# Fitting a nanobody to the helix and strand edge of EthD

A helix lying beside a strand poses a mixed chemical problem. Small nonpolar side chains must be covered closely, while exposed backbone groups need hydrogen-bond partners if they are to give up water. The bacterial ethyl tert-butyl ether degradation protein EthD presented such a site to a nanobody. All structures and shifts in binding described here were computed, and none was checked by experiment.

Target sequence: MPMTLQVLYPTEGGTSFDYAYYTGKHMEIVTEHMSAHFDSVLVTRGLAGGPDTPPGFHAVATFTFADQAALDACLAAAGPAVGDIPNFYSGQPQMLIGEQIG

Starting nanobody: QVQLQESGGGLVQAGGSLRLSCAASERISSFDLMGWYRQAPGKEREFVATITSRGITDYADSVKGRFTISRDNAKNTVYLQMNSLKPEDTAVYYCAAWDFGSPRILDYWGQGTQVTVSS

Predicted starting complex, target first:
Amino acid sequence: MPMTLQVLYPTEGGTSFDYAYYTGKHMEIVTEHMSAHFDSVLVTRGLAGGPDTPPGFHAVATFTFADQAALDACLAAAGPAVGDIPNFYSGQPQMLIGEQIG
Amino acid sequence: QVQLQESGGGLVQAGGSLRLSCAASERISSFDLMGWYRQAPGKEREFVATITSRGITDYADSVKGRFTISRDNAKNTVYLQMNSLKPEDTAVYYCAAWDFGSPRILDYWGQGTQVTVSS
Repeated sequence: MPMTLQVLYPTEGGTSFDYAYYTGKHMEIVTEHMSAHFDSVLVTRGLAGGPDTPPGFHAVATFTFADQAALDACLAAAGPAVGDIPNFYSGQPQMLIGEQIG
Repeated sequence: QVQLQESGGGLVQAGGSLRLSCAASERISSFDLMGWYRQAPGKEREFVATITSRGITDYADSVKGRFTISRDNAKNTVYLQMNSLKPEDTAVYYCAAWDFGSPRILDYWGQGTQVTVSS
């Protein structure tokens, strides 16, 4: 059963986000430590909440996994990536673990 | 309120050893991940070692084979054993903990302890 992990970086509270660091150094850390476990990752810059609404999130990362075991292994390897978050994001991200239904 | 307190830092000669301790005000079994990070002057904070609630460890390449992270749930403490220390290990070492069980990924950080390795 395909699984997903989303990491969301809210704008709530006036948080800051360093996009260059995120797409550079942070993604290098993610690739080095976690890419053996996920099938793909898509990172999205928030542009709007709706067409005329400011974005509620600076960015969203979506990881896909072949099954629950791959997701679990990825989370066990996530230490270097989660510890790097303060280098680019001033708030606390949200996590959503899901299964693919479409 | 979660509090983390590091101890065990100090001055040591190259090749020497130190053991850092991180005492938590809450049961450490309630955190999904704990770890050590370090920051040298003029550099970004960098990953050193992490340990999961199930005991799975991970290390930065620069410290593999020299540093060992461990935990003692009875003492609510996580340790970093640092052997074969090098001048480049000189930094402020921070203990950190993460809780993934809330709507937000919650992180907690200690104030840091200085480790200085002289030639």

Residues are numbered sequentially along each chain, without an antibody numbering scheme. At the start, the nanobody's framework and its binding loops (CDRs) covered the target's helical stretch from A76 to N87, and CDR3 also reached target Q92 to M95. Each mutant was made from the working design, the best nanobody so far, and compared with it.

## CDR3 across the helix and strand

The first edit, W98D, replaced a CDR3 tryptophan that rested on target V82 and G83. It was expected to reduce affinity greatly, and the starting design was kept. No reliable bound arrangement emerged. Aspartate probably suited this nonpolar patch poorly, since it offers little surface and its charge is costly to bury.

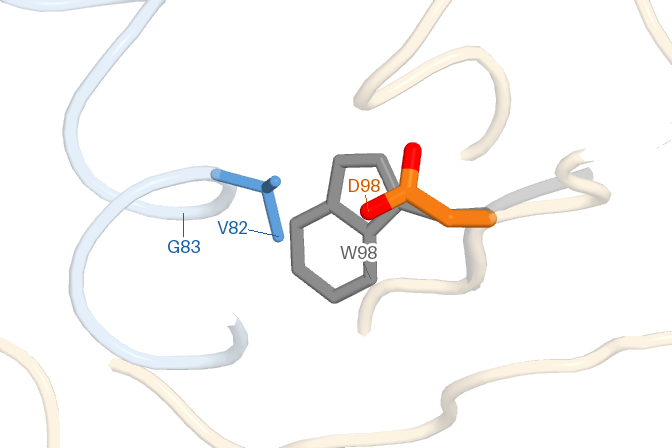
W98D overlaid on the earlier design's pose near target V82 and G83, with the old side chain gray, the new one orange and target residues blue. Dashes in these pictures mark polar contacts in a single prediction; the text counts only contacts that most of the models share.

P103G/L106K changed a proline that grazed target Q94 and M95 and a leucine that grazed target Q92. This pair was expected to enhance affinity greatly and became the working design. G103 formed a backbone hydrogen bond with target M95, K106 lay against target Q92, and binder I105 gained contact with target I85. Glycine has the backbone NH that proline lacks, which plausibly allowed pairing with the strand, although neither edit was tested alone.

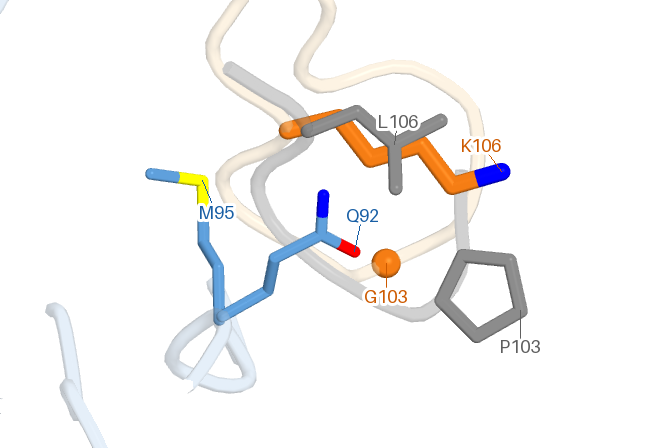
P103G/L106K beside target Q92 and M95.

G103H/R104H altered that glycine and an arginine that hydrogen-bonded to the target's Q92 backbone and leaned on Q94. The histidines were expected to reduce affinity and were dropped. H103 kept the bond to target M95, but H104 touched target Q92 and Q94 without a hydrogen bond. Either that loss or reduced loop flexibility could have mattered.

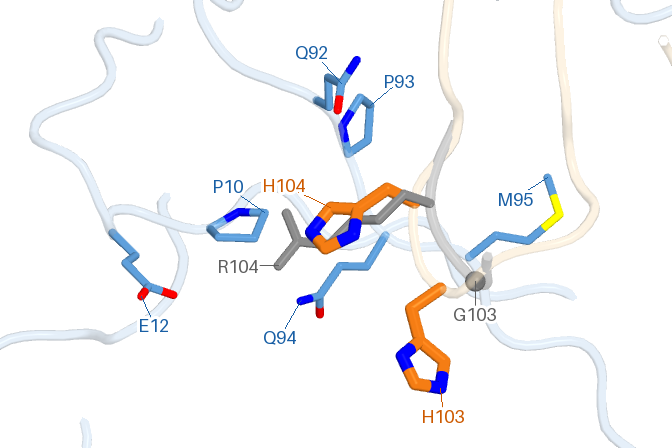
G103H/R104H with target P10, E12 and Q92 to M95.

In W98F/S102G, the tryptophan over target V82 and G83 was changed along with a serine that had no steady partner. The mutant was expected to enhance affinity, and both edits were carried forward. F98 covered the same patch, G102 remained free, and binder F47 gained contact with target H33. The smaller ring may have seated better, though a looser loop could also have helped.

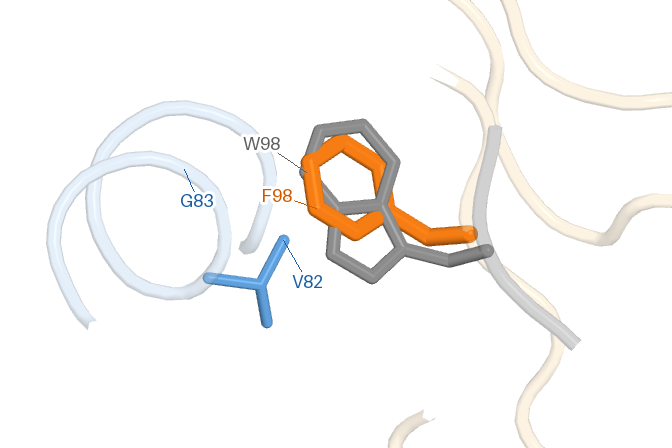
W98F against target V82 and G83.

## CDR2 and CDR3 around the helical face

D58N neutralized a CDR2 aspartate lying at the fringe of target H33, A77 and P80. Though conservative, it was expected to reduce affinity. N58 only brushed target A76, A77 and P80, and binder E44 lost contact with target N87. A negative charge near the target histidine may have been useful.

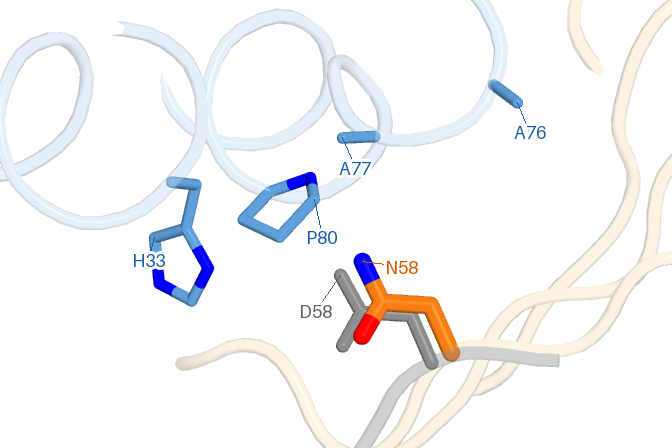
D58N near target H33, A76, A77 and P80.

F98M/G103F exchanged the ring on target V82 and G83 and the glycine paired with target M95. A large reduction in affinity was expected. F103 preserved the backbone bond and added contact with target Q94, whereas M98 kept target V82 but lost G83. Uncovering that glycine was one plausible cost.

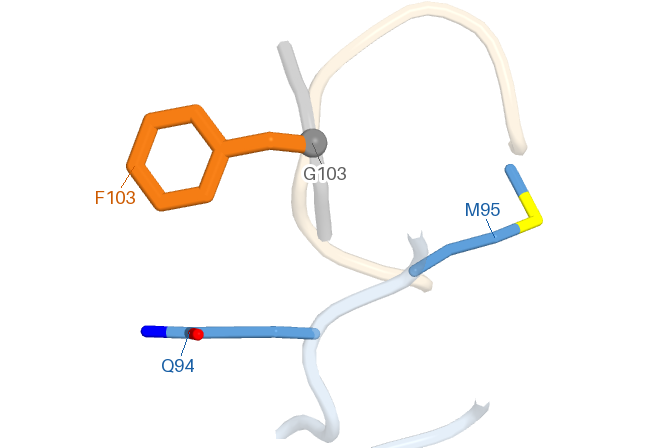
G103F beside target Q94 and M95.

T52F/D107L replaced a CDR2 threonine resting on target A76 and a CDR3 aspartate that skimmed target P86 and Q92. Together they were expected to reduce affinity sharply. F52 met target L75 and A76, and L107 met target V82 and P86. However, binder E44 left target Y21 and N87, and binder R45 lost its backbone hydrogen bond to N87. The added bulk may have shifted the nanobody at the framework's expense.

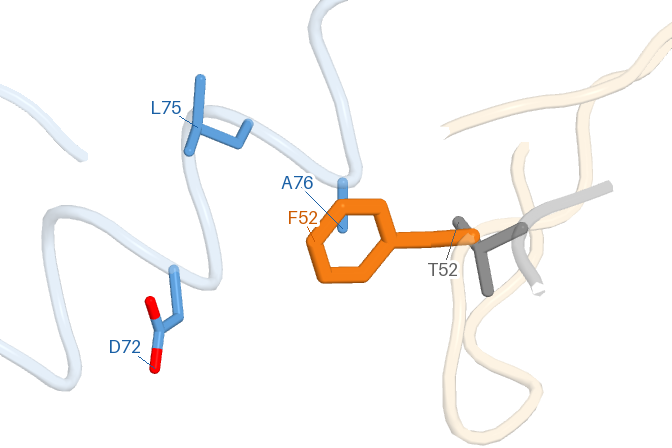
T52F with target D72, L75 and A76.

F98M was then made alone, again removing the ring from target V82 and G83. This edit was expected to reduce affinity. M98 retained only target V82, suggesting that a flat ring covered the glycine better than a flexible chain. The penalty was milder than for F98M/G103F, so G103F had apparently added a cost in that pair.

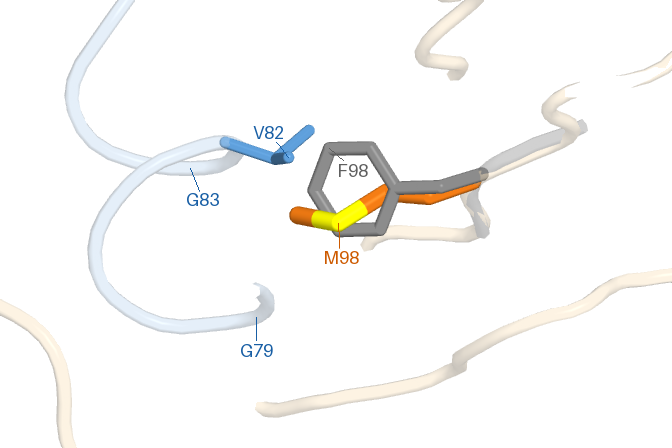
F98M near target G79, V82 and G83.

## The CDR3 nonpolar contacts and neighboring loops

F100V/R104L changed a phenylalanine bridging target V82 and M95 and the arginine bonded to the target's Q92 backbone. Affinity was expected to fall steeply. V100 reached only target M95, L104 kept target Q94 without the hydrogen bond, and binder I105 lost target V82. Both poorer packing and the missing polar contact probably contributed.

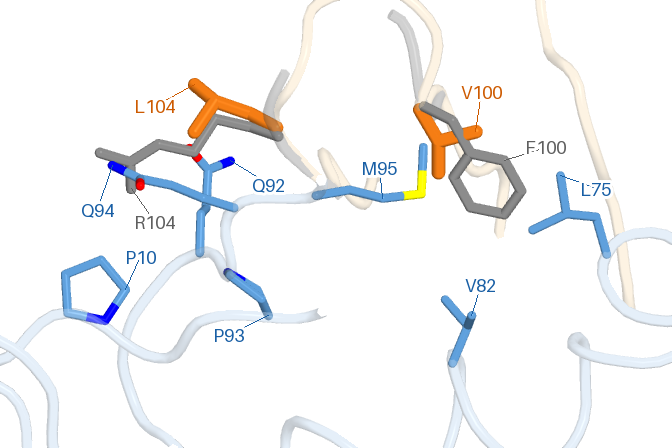
F100V/R104L among target V82, Q92, Q94 and M95.

L33Y/I105F enlarged a CDR1 leucine that lightly touched the target helix and an isoleucine nestled among target V82, I85, P93 and M95. The combination was expected to reduce affinity. Y33 hydrogen-bonded to the target's L75 backbone and covered A76, A78 and G79. F105 reached target V7 but gave up V82 and I85, a loss that may have outweighed those gains.

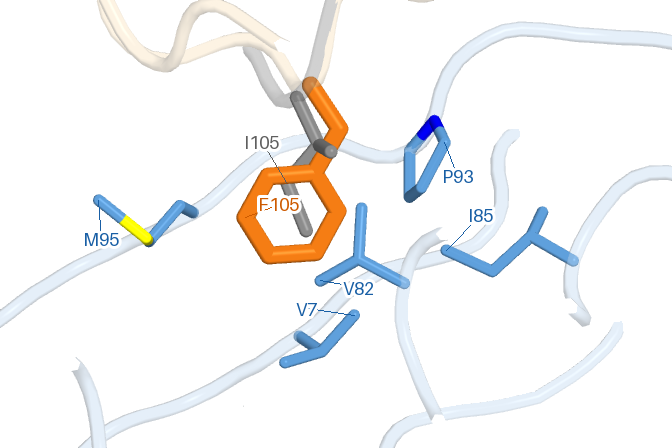
I105F among target V7, V82, I85, P93 and M95.

R54S removed a CDR2 arginine that had no lasting contact with the target. It was expected to enhance affinity and joined the working design. Serine had no steady partner either, so the contacts did not explain the gain.

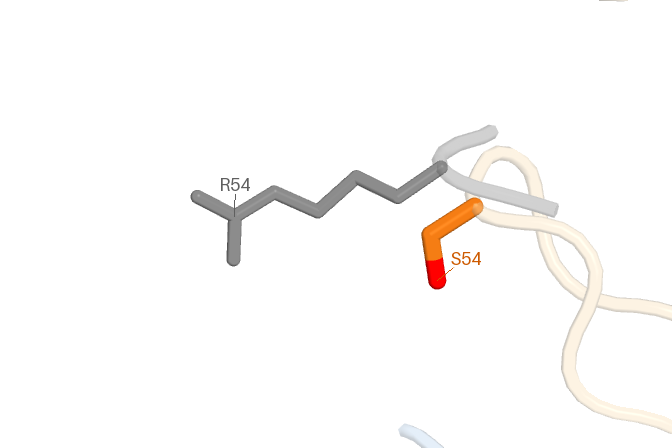
R54S, with no target residue close enough to be drawn.

F98W/G103P restored the starting residues in place of the phenylalanine on target V82 and G83 and the glycine bonded to target M95. The reversal was expected to reduce affinity greatly. W98 still covered its patch, but P103 lost the backbone bond and binder F100 left target V82. Binder R104 gained a salt bridge to target E12, apparently too little compensation. The result fitted a need for a backbone NH at 103, without isolating it.

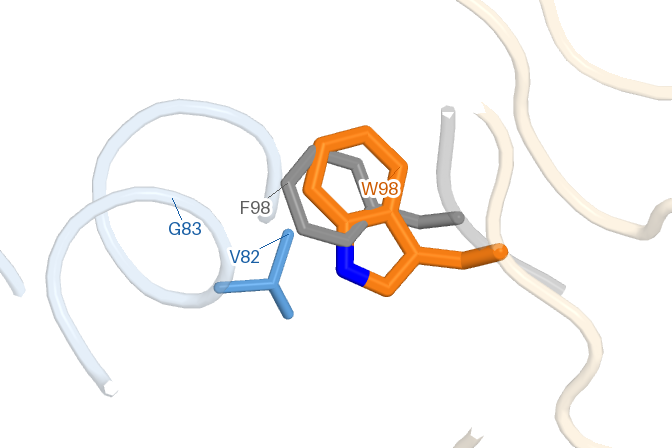
F98W against target V82 and G83.

L33Q/I105M revisited the leucine skimming the target helix and the isoleucine among target V82, I85, P93 and M95. Lower affinity was expected. Q33 hydrogen-bonded to the target backbone at L75, A76 and G79, while M105 traded target V82 and I85 for V7. Phenylalanine had made the same trade, which cast suspicion on position 105, although both mutants also changed L33.

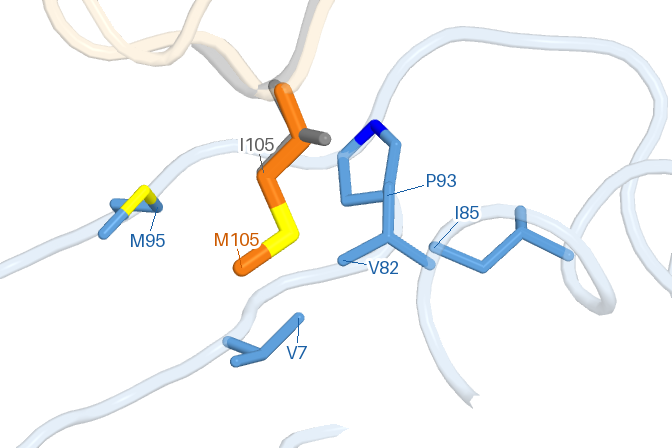
I105M among target V7, V82, I85, P93 and M95.

## The strand edge and the adjoining helix

F98W/R104S replaced the ring on target V82 and G83 and the arginine engaging target Q92 and Q94. These edits were expected to reduce affinity substantially. W98 kept the helix contacts, S104 touched target Q92 without bonding to its backbone, and binder I105 lost target V82. Serine was probably too short to substitute for arginine, and the larger ring may have disturbed nearby packing.

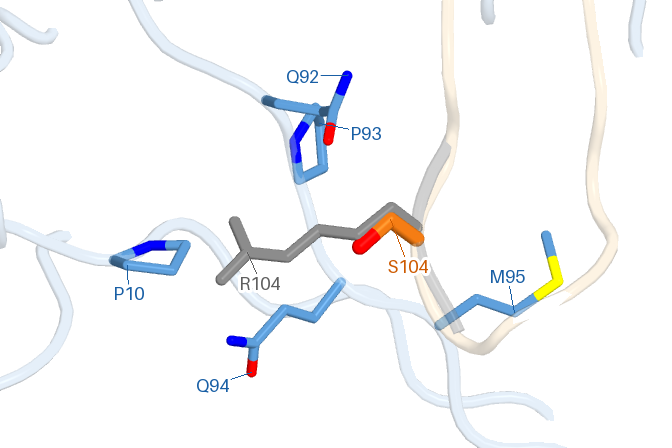
R104S with target P10 and Q92 to M95.

R104K/I105L made conservative swaps of the arginine bonded to target Q92 and the isoleucine lodged between the target's helix and strand. The pair was expected to reduce affinity. K104 only grazed target Q92 to M95, and L105 kept the isoleucine's contacts except target I85. Preserving charge and hydrophobicity seemed insufficient when reach and branching changed.

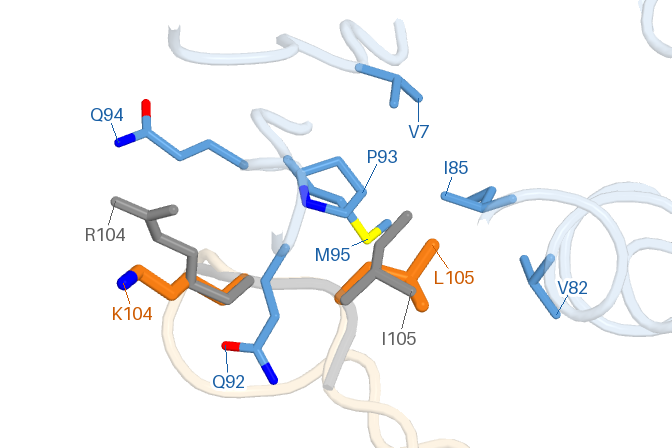
R104K/I105L near target V82, I85 and Q92 to M95.

D58P/R104G changed the aspartate, by now hydrogen-bonded to target H33, and the arginine bonded to target Q92. A reduction in affinity was expected. P58 just reached target P80, and G104 made only glancing contacts along the strand edge. Losing these side-chain hydrogen bonds was the likely cause, though their shares could not be separated.

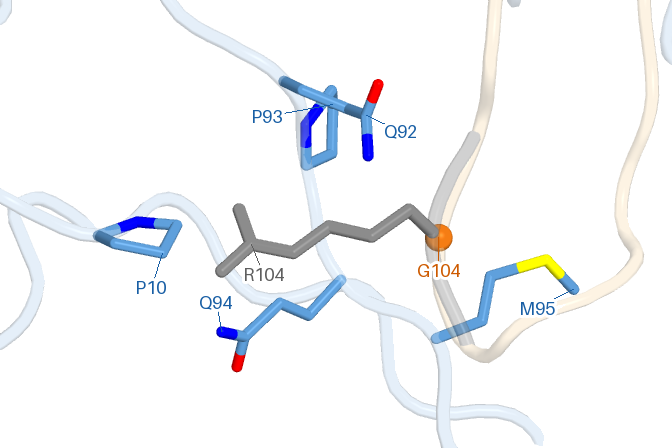
R104G with target P10 and Q92 to M95.

I56V/F98M shortened a CDR2 isoleucine that brushed target A76 and replaced the ring over target V82 and G83. This mutant was expected to reduce affinity severely. V56 had no stable contact, M98 touched target G79 and V82, and binder W109 lost target P86. Methionine again failed to cover target G83, which probably explained part of the loss.

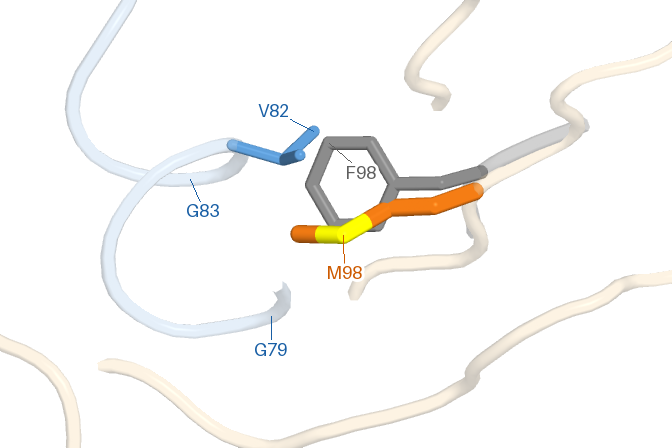
F98M beside target G79, V82 and G83.

I105S put a small polar residue where isoleucine had contacted target V82, I85, P93 and M95. On its own, it was expected to reduce affinity greatly. S105 retained the backbone bond to target P93 and contact with P93 and M95, but lost V82 and I85. Because the backbone pairing survived, the penalty pointed to the missing nonpolar bulk.

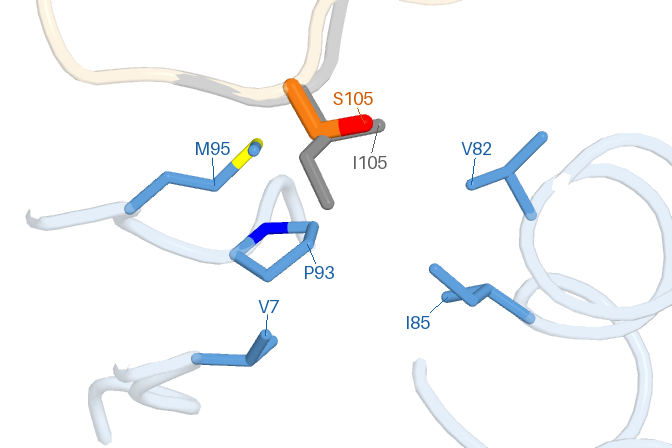
I105S among target V7, V82, I85, P93 and M95.

F98Y/R104K added a hydroxyl to the ring on target V82 and G83 and exchanged the arginine bonded to target Q92. Affinity was expected to be much reduced. Y98 hydrogen-bonded to the target's G83 backbone, but K104 lost the arginine's bond, binder T50 left target G79, and binder W109 left target G83 and P86. Accommodating the hydroxyl may have displaced the surrounding packing, although lysine could have shared the blame.

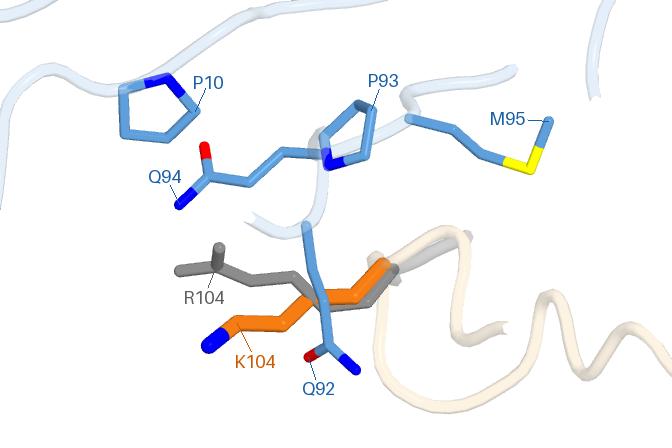
R104K with target P10 and Q92 to M95.

## The whole interface

The best design carried R54S/W98F/S102G/P103G/L106K. Together these edits were expected to enhance affinity greatly over the start, and the interface was predicted with confidence.

Final nanobody: QVQLQESGGGLVQAGGSLRLSCAASERISSFDLMGWYRQAPGKEREFVATITSSGITDYADSVKGRFTISRDNAKNTVYLQMNSLKPEDTAVYYCAAFDFGGGRIKDYWGQGTQVTVSS

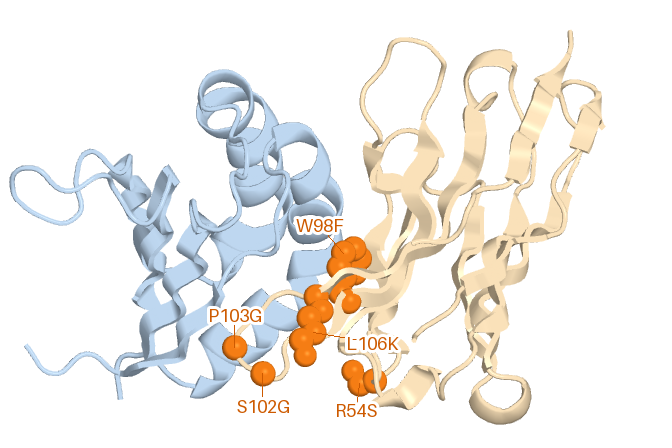
The final complex, with the target pale blue, the binder pale orange and side chains that differ from the start as orange spheres.

The predictions favored a CDR3 that joined nonpolar packing to backbone recognition. Binder position 98 did best with phenylalanine over target V82 and G83, alongside F100 bridging target V82 and M95. At 105, only isoleucine among the residues tried reached both target V82 and I85. Along the strand edge, the favored pattern was backbone pairing of binder G103 with target M95 and of binder I105 with target P93, with arginine at 104 bonding to the target's Q92 backbone.

Around this core, the favored design kept binder D58 beside target H33 and held framework residues Y37, E44, R45, F47 and W109 against the target's helices. Serine was preferred to arginine at 54 for reasons that remained unclear. The predictions argued against aspartate or methionine at 98 and serine at 105 and, from combined edits only, against proline or large rings at 103 and any replacement of R104. Extra bulk or new hydrogen bonds did not improve predicted affinity when they came with the loss of these core and framework contacts.